Scientist: What surface does this minibinder cover on its target, an XRE family transcriptional regulator from Rhodospirillales? Here are the sequences.

Target: MTDRYIYHRDEFENDCIFFISEDLYEARTEKRLSLREVSYATGVPLEQIDLLECCPKEIDFRIIVKLLDFYQIRLNLGRDFFPDLPQDCLKKYFQP

Starting binder: SLIEELAGKPITFFDAKRIFEELLGVKKHDVTAEELPKMVEQLEKKLEEAKDDPEMRKAILAAMVFAAKLYRFKKRQQRRAQ

Computed backbone of the complex, before any changes:
């Protein structure tokens, strides 16, 4: 098997980290909560919440469960888009 | 094709990534935050060219949402690194 693409696992793991980070960030920001407020409510250190939303080097699933329970959401790595959103809905992501 | 494969189905975040990478000829890992606004402009042109193709429009919109989320993620990483 000379053309075996050895790595999809590292890319898949990286993509999962991105998706988890986006789900947590979106849940918090859509509820208009600061990192400090979530830290106070959950007992999770503020730094760990911030790291999970940016670039976790190591994922502690117990911490993720606490945040999911607090936000009342499910973790969905294959979360559906609703691509009928108007194009101007994207401006919030590219604010100057 | 990926778009034909996805016709009539919900588009997942993994699908949106694949569409983004295929339409723009890039890998997510190689894209910088500074490149993403222009990449969204390229996707907007493709959206205009696809006026009469609902499935292609759905795919392009999914790729644009992916690009927007990728942008804010990379900006968060930049701000934390500062």

Colleague: A mostly helical surface, mixing acidic side chains with aromatic patches. Every structure and binding outcome here is predicted from a model, not measured. Edited residues are the binder's, and the partners they touch are the target's. Each design is compared with the baseline, the best so far.

Scientist: What about Lys69 to Pro with Arg72 to Gly?

Colleague: Both sit in helix 4, touching target Glu22 and forming salt bridges with Glu26. Predicted affinity decreases sharply. No reliable binding arrangement emerges, probably because the edits remove positive charge and destabilize the helix.

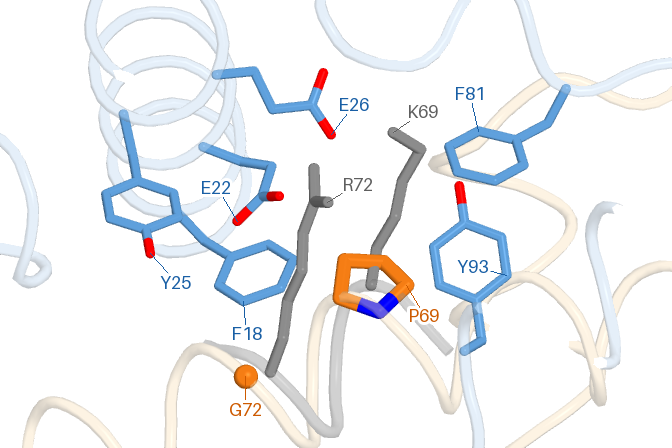
Lys69 to Pro and Arg72 to Gly, with old side chains gray, new ones orange, and target residues, including Glu22 and Glu26, blue. In every panel, a dashed line is a polar contact in that particular model; the text goes by what most predictions agree on, which may be fewer bonds.

Scientist: And Lys28 to Asn with Arg76 to Val?

Colleague: Loop residue Lys28 pairs with target Asp15. Arg76, in helix 4, pairs with Glu22, rests against Tyr25 and hydrogen-bonds to the Glu53 backbone. The design is predicted to be very harmful. Its placement is uncertain, plausibly because neutral residues cannot replace those salt bridges.

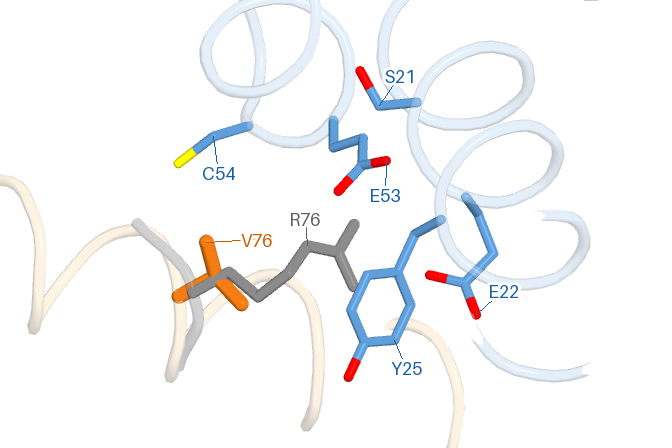
Arg76 to Val, with target Glu22, Tyr25 and Glu53.

Scientist: What of Lys27 to Arg, Leu61 to Ser, Tyr71 to Arg and Arg76 to Asn?

Colleague: Besides Arg76's contacts, Lys27 pairs with target Glu11, Leu61 grazes Leu85, and Tyr71 meets Phe94. Together the edits are predicted to weaken binding greatly. The binder shifts: Arg27 keeps its salt bridge, but Ser61 and Arg71 lack steady partners, and Asn76 touches only Cys54. Lost helix 4 contacts seem responsible.

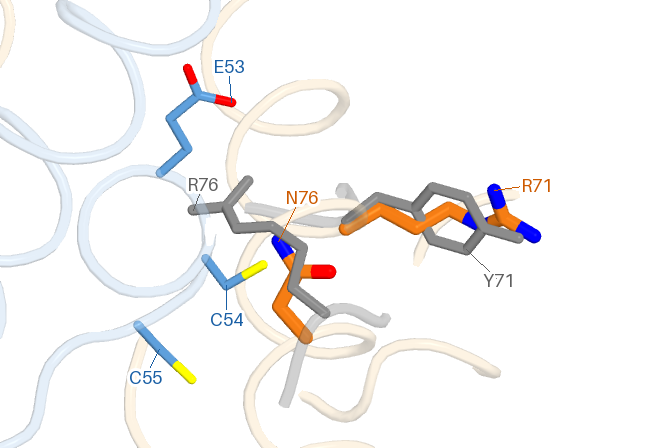
Arg76 to Asn and Tyr71 to Arg, with target Glu53, Cys54 and Cys55, the old binder overlaid on the new pose.

Scientist: Suppose we combine Arg76 to Leu with Arg80 to Phe?

Colleague: One turn beyond Arg76, Arg80 pairs with target Glu47 and Asp50. Predicted affinity decreases steeply, and no dependable pose remains. Hydrophobic side chains probably serve this acidic patch poorly.

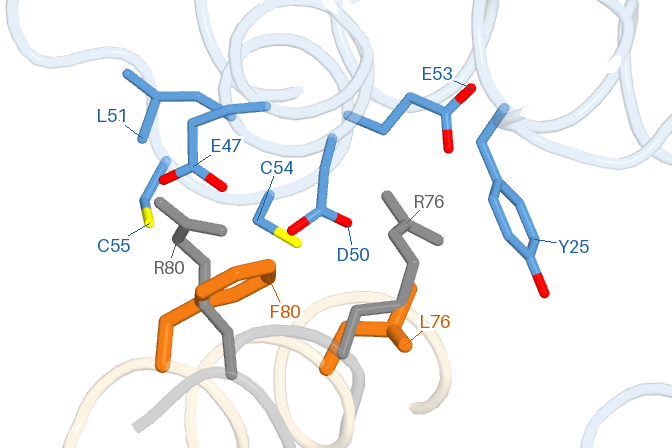
Arg76 to Leu and Arg80 to Phe, overlaid on the earlier pose, with target Tyr25, Glu47 and Asp50.

Scientist: How about Glu21 to Asn, Glu44 to Asn, Phe66 to Lys and Ala68 to Trp?

Colleague: Glu21 lies near target Glu11, Glu44 has no steady partner, Phe66 contacts Phe18, and Ala68 nestles against Tyr93 and Phe94. This set is predicted to be very harmful. The new contacts are uncertain, but charge and bulk against the aromatic rings may outweigh any relief of repulsion from Glu11.

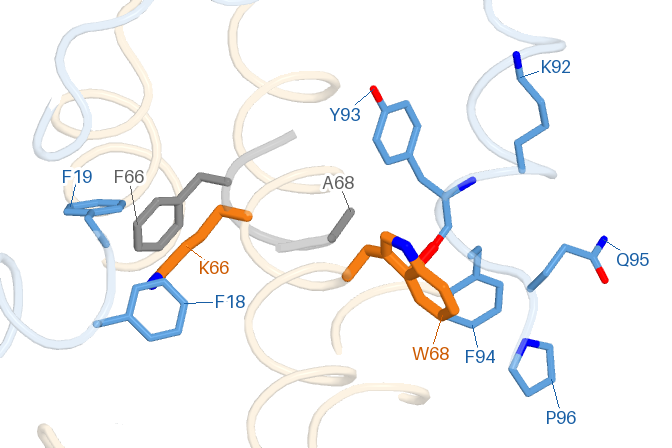
Phe66 to Lys and Ala68 to Trp, with target Phe18, Tyr93 and Phe94.

Scientist: And Phe13 to Leu with Glu21 to Val, both in helix 2?

Colleague: Phe13 lies against target Phe19 and Phe81, while Glu21 faces Glu11. The pair is predicted to weaken binding. Leu13 keeps only Phe19, Val21 has no steady contact, and binder Lys27 loses its salt bridge, which may contribute.

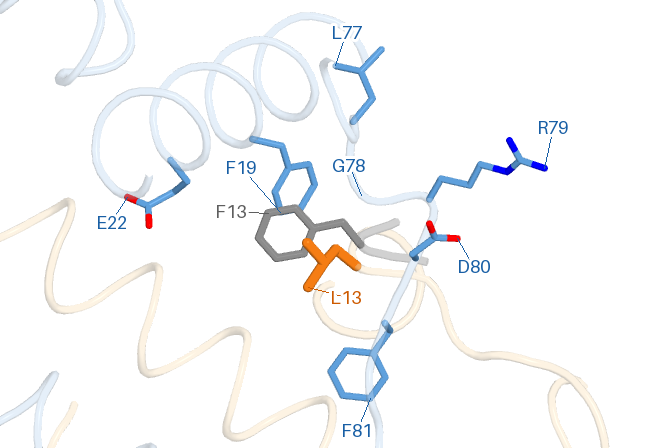
Phe13 to Leu, with target Phe19 and Phe81.

Scientist: What happens with Lys27 to Met, Leu47 to Phe, Arg72 to Glu and Arg76 to Tyr?

Colleague: Leu47 has no steady partner, while the others all pair with target glutamates. Predicted affinity decreases greatly. The binder cannot be placed reliably; Glu72 would probably repel target Glu22 and Glu26.

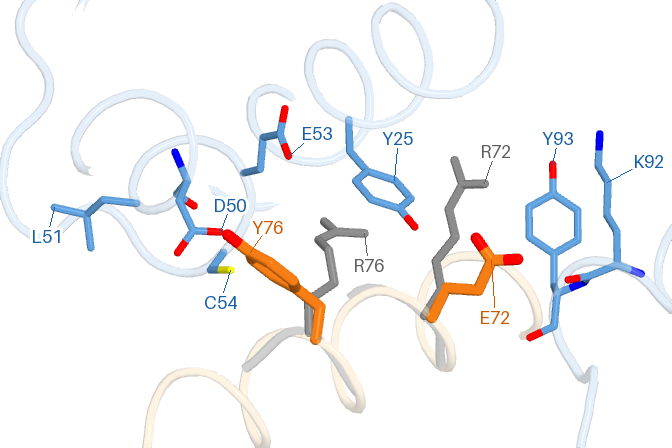
Arg72 to Glu and Arg76 to Tyr, overlaid on the earlier pose, with target Tyr25, Glu53 and Tyr93.

Scientist: And Ala68 to Arg with Gln77 to Tyr?

Colleague: Ala68 touches target Tyr93 and Phe94, and Gln77 hydrogen-bonds to the Cys54 backbone. These edits are predicted to be harmful. Arg68 retains only Tyr93, and Tyr77 merely brushes Cys54. Crowding and the missing hydrogen bond could both matter.

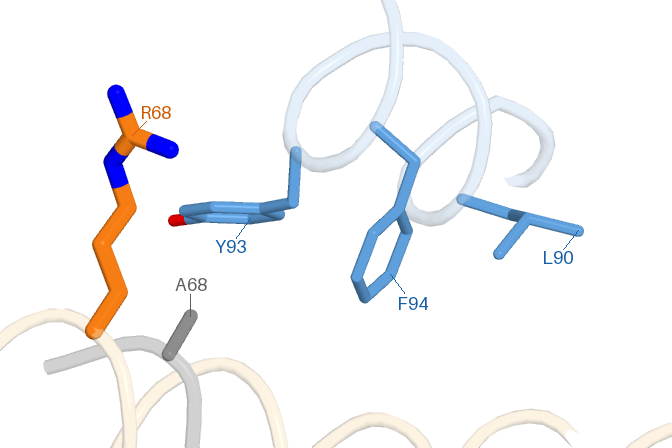
Ala68 to Arg, with target Leu90, Tyr93 and Phe94.

Scientist: What about Phe13 to Met with Leu61 to Ala?

Colleague: Phe13 contacts target Phe19 and Phe81, and Leu61 grazes Leu85. Predicted affinity increases, so both edits enter the baseline. Met13 keeps only Phe19, just as leucine did, and Ala61 has no steady partner. The contacts don't explain the gain.

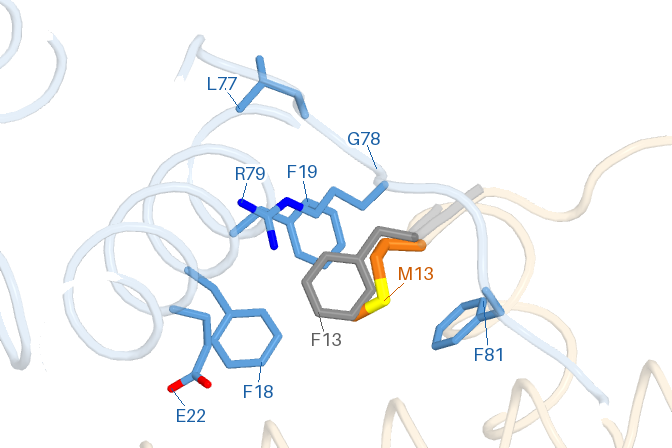
Phe13 to Met, with target Phe19 and Phe81.

Scientist: And Ala62 to Val with Arg76 to Leu?

Colleague: Ala62 has no steady contact, while Arg76 reaches target Glu22, Tyr25, Glu53 and Cys54. The design is predicted to weaken binding severely. No trustworthy pose emerges, perhaps because leucine supplies neither arginine's charge nor its hydrogen bonds.

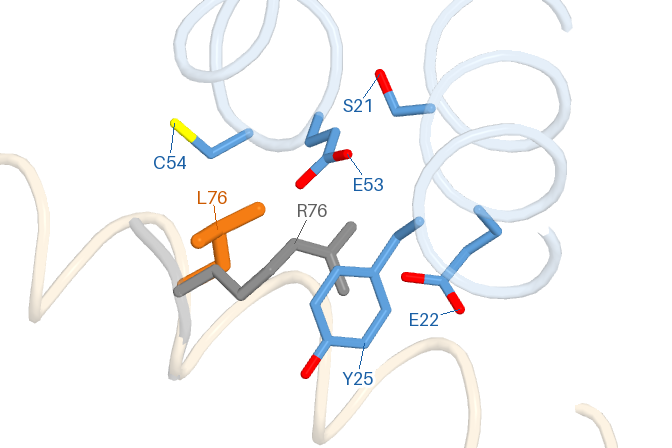
Arg76 to Leu, overlaid on the earlier pose, with target Glu22, Tyr25 and Glu53.

Scientist: How do Ile11 to Trp, Arg18 to Phe, Val40 to Asp and Arg76 to Ala fare?

Colleague: Alongside Arg76's contacts, Ile11 skims target Asp80 and Phe81, Arg18 meets Tyr5, and Val40 meets Phe94. The combination is predicted to be harmful. The binder shifts, its new Phe18 reaching target Tyr7, while Trp11 and Ala76 make only glancing contacts. Asp40 loses Phe94, plausibly because charge suits that ring poorly.

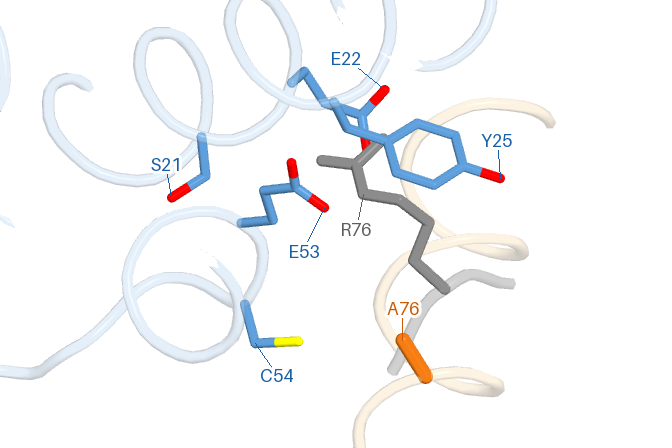
Arg76 to Ala, with target Glu22, Tyr25 and Cys54.

Scientist: And Ile11 to Leu, Ala61 to Asp, Arg72 to Lys and Arg80 to Glu?

Colleague: Ile11 and Ala61 make little or no contact, while Arg72 pairs with target Glu22 and Glu26, and Arg80 with Glu47 and Asp50. Predicted affinity decreases sharply. Leu11 meets Phe81 and Asp61 grazes Pro83, but Lys72 loses Glu22 and Glu80 sits near Asp50. Lost salt bridges and repulsion are likely causes.

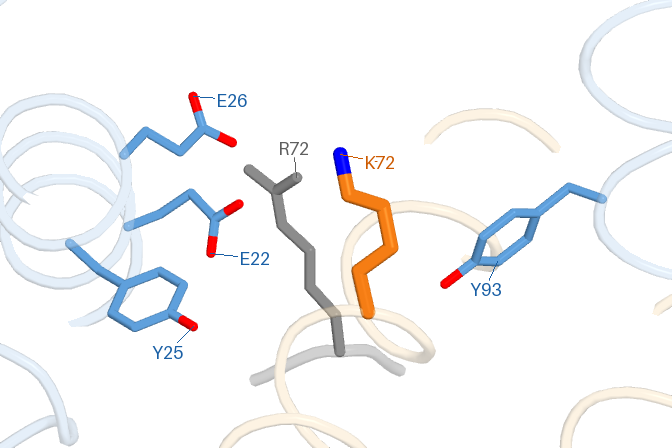
Arg72 to Lys, with target Glu22, Glu26 and Tyr93.

Scientist: What of Val40 to Ile with Val65 to Ile?

Colleague: Val40, in helix 3, touches target Phe94, and Val65, in helix 4, touches Cys89. The pair is predicted to strengthen binding and joins the baseline. Ile40 keeps Phe94, while Ile65 adds Phe82, Pro86, Leu90 and Tyr93. Slightly larger side chains seem to fill this hydrophobic patch better.

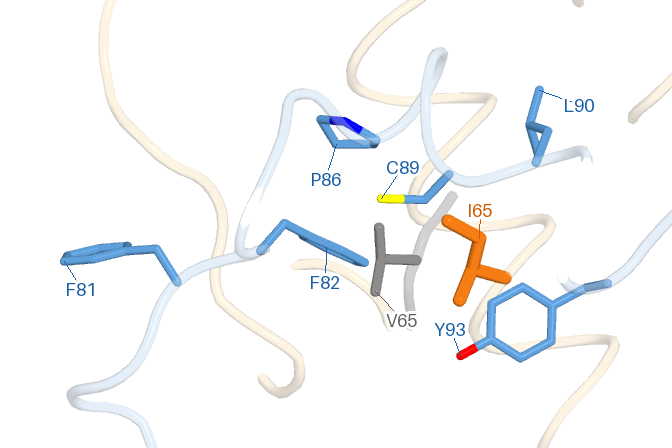
Val65 to Ile, with target Phe82, Leu90 and Tyr93.

Scientist: And Leu24 to Met, His29 to Lys, Glu55 to Asn and Phe73 to Met?

Colleague: Only Phe73 has steady partners, target Phe18 and Cys54. The design is predicted to be helpful, and all four edits carry forward. Met73 adds Ser21, Glu53 and Cys55, while the others still lack steady contacts. Flexible methionine may fit better than a rigid ring, though its effect isn't isolated.

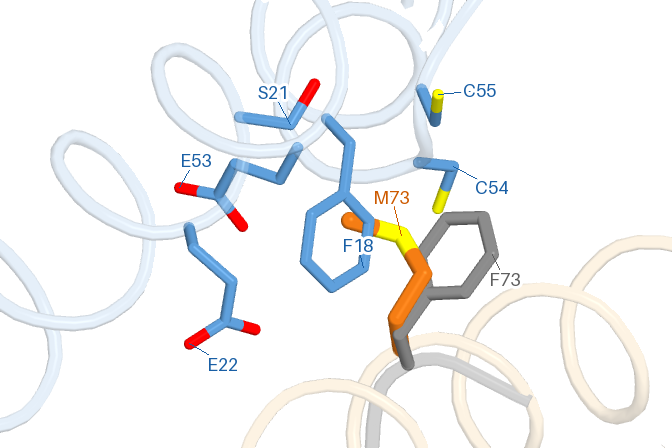
Phe73 to Met, with target Phe18, Ser21 and Cys54.

Scientist: How about Lys27 to Leu with Ala68 to Arg?

Colleague: Lys27 pairs with target Glu11, and Ala68 still touches Tyr93 and Phe94. Predicted affinity decreases. Leu27 finds Tyr5, Arg68 has no steady partner, and binder Lys28 loses its bonds to Asn14 and Asp15. Both the loop's polar contacts and the fit against the rings probably suffer.

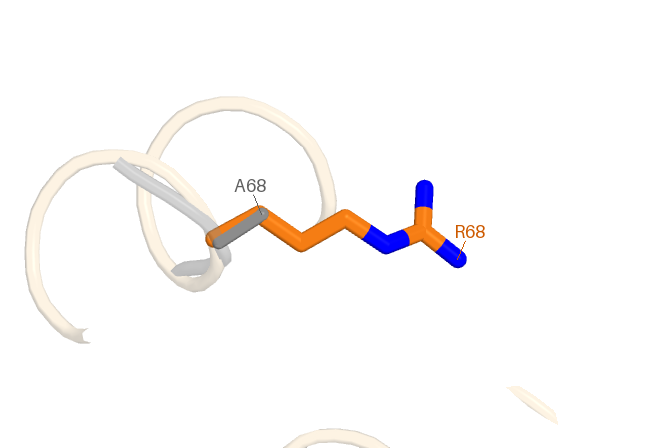
Ala68 to Arg, the old binder overlaid on the new pose, with no target residues drawn.

Scientist: And Lys28 to Arg with Arg76 to Phe?

Colleague: Lys28 engages target Asn14, Asp15 and Phe18, and Arg76 engages Glu22, Tyr25 and Glu53. This is predicted to weaken binding. Arg28 preserves its contacts, whereas Phe76 lies against Tyr25 and Cys54 without a salt bridge or hydrogen bond, the likelier cost.

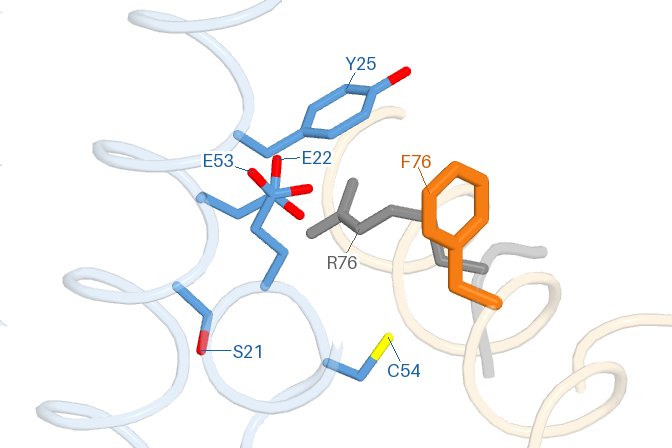
Arg76 to Phe, with target Glu22, Tyr25 and Cys54.

Scientist: Which design is best overall?

Colleague: The one carrying Met13, Met24, Lys29, Ile40, Asn55, Ala61, Ile65 and Met73. Its interface is confidently modelled, and its predicted binding is far better than the starting binder's.

Final binder: SLIEELAGKPITMFDAKRIFEELMGVKKKDVTAEELPKMIEQLEKKLEEAKDDPNMRKAIAAAMIFAAKLYRMKKRQQRRAQ

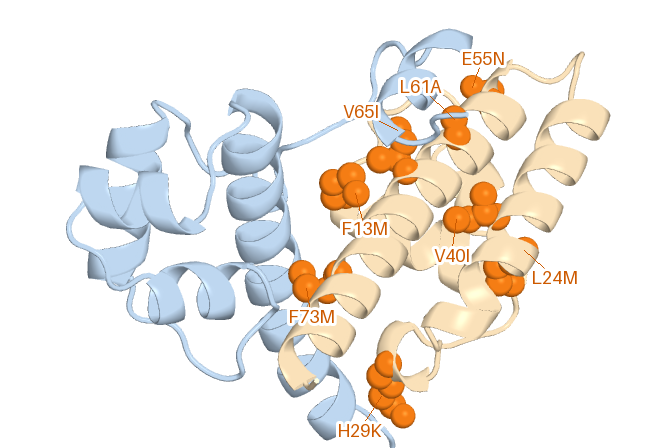
The final complex, target pale blue and binder pale orange, with side chains that differ from the start as orange spheres.

Scientist: So what does this target want?

Colleague: The predictions favor positive charge facing its acids: binder Lys17, Lys27 and Lys28 near target Glu11 and Asp15, and binder Lys69, Arg72, Arg76 and Arg80 along target Glu22, Glu26, Glu47 and Asp50. They also favor well-fitted hydrophobic residues: binder Met13, Phe14, Phe66 and Met73 around target Phe18 and Phe19, and binder Ile40, Ile65 and a small Ala68 around target Tyr93 and Phe94.

They disfavor replacing those arginines, enlarging Ala68, putting charge at binder positions 40 or 66, and placing helix breakers in helix 4. Since the edits always come in combination, each single-position lesson remains an inference.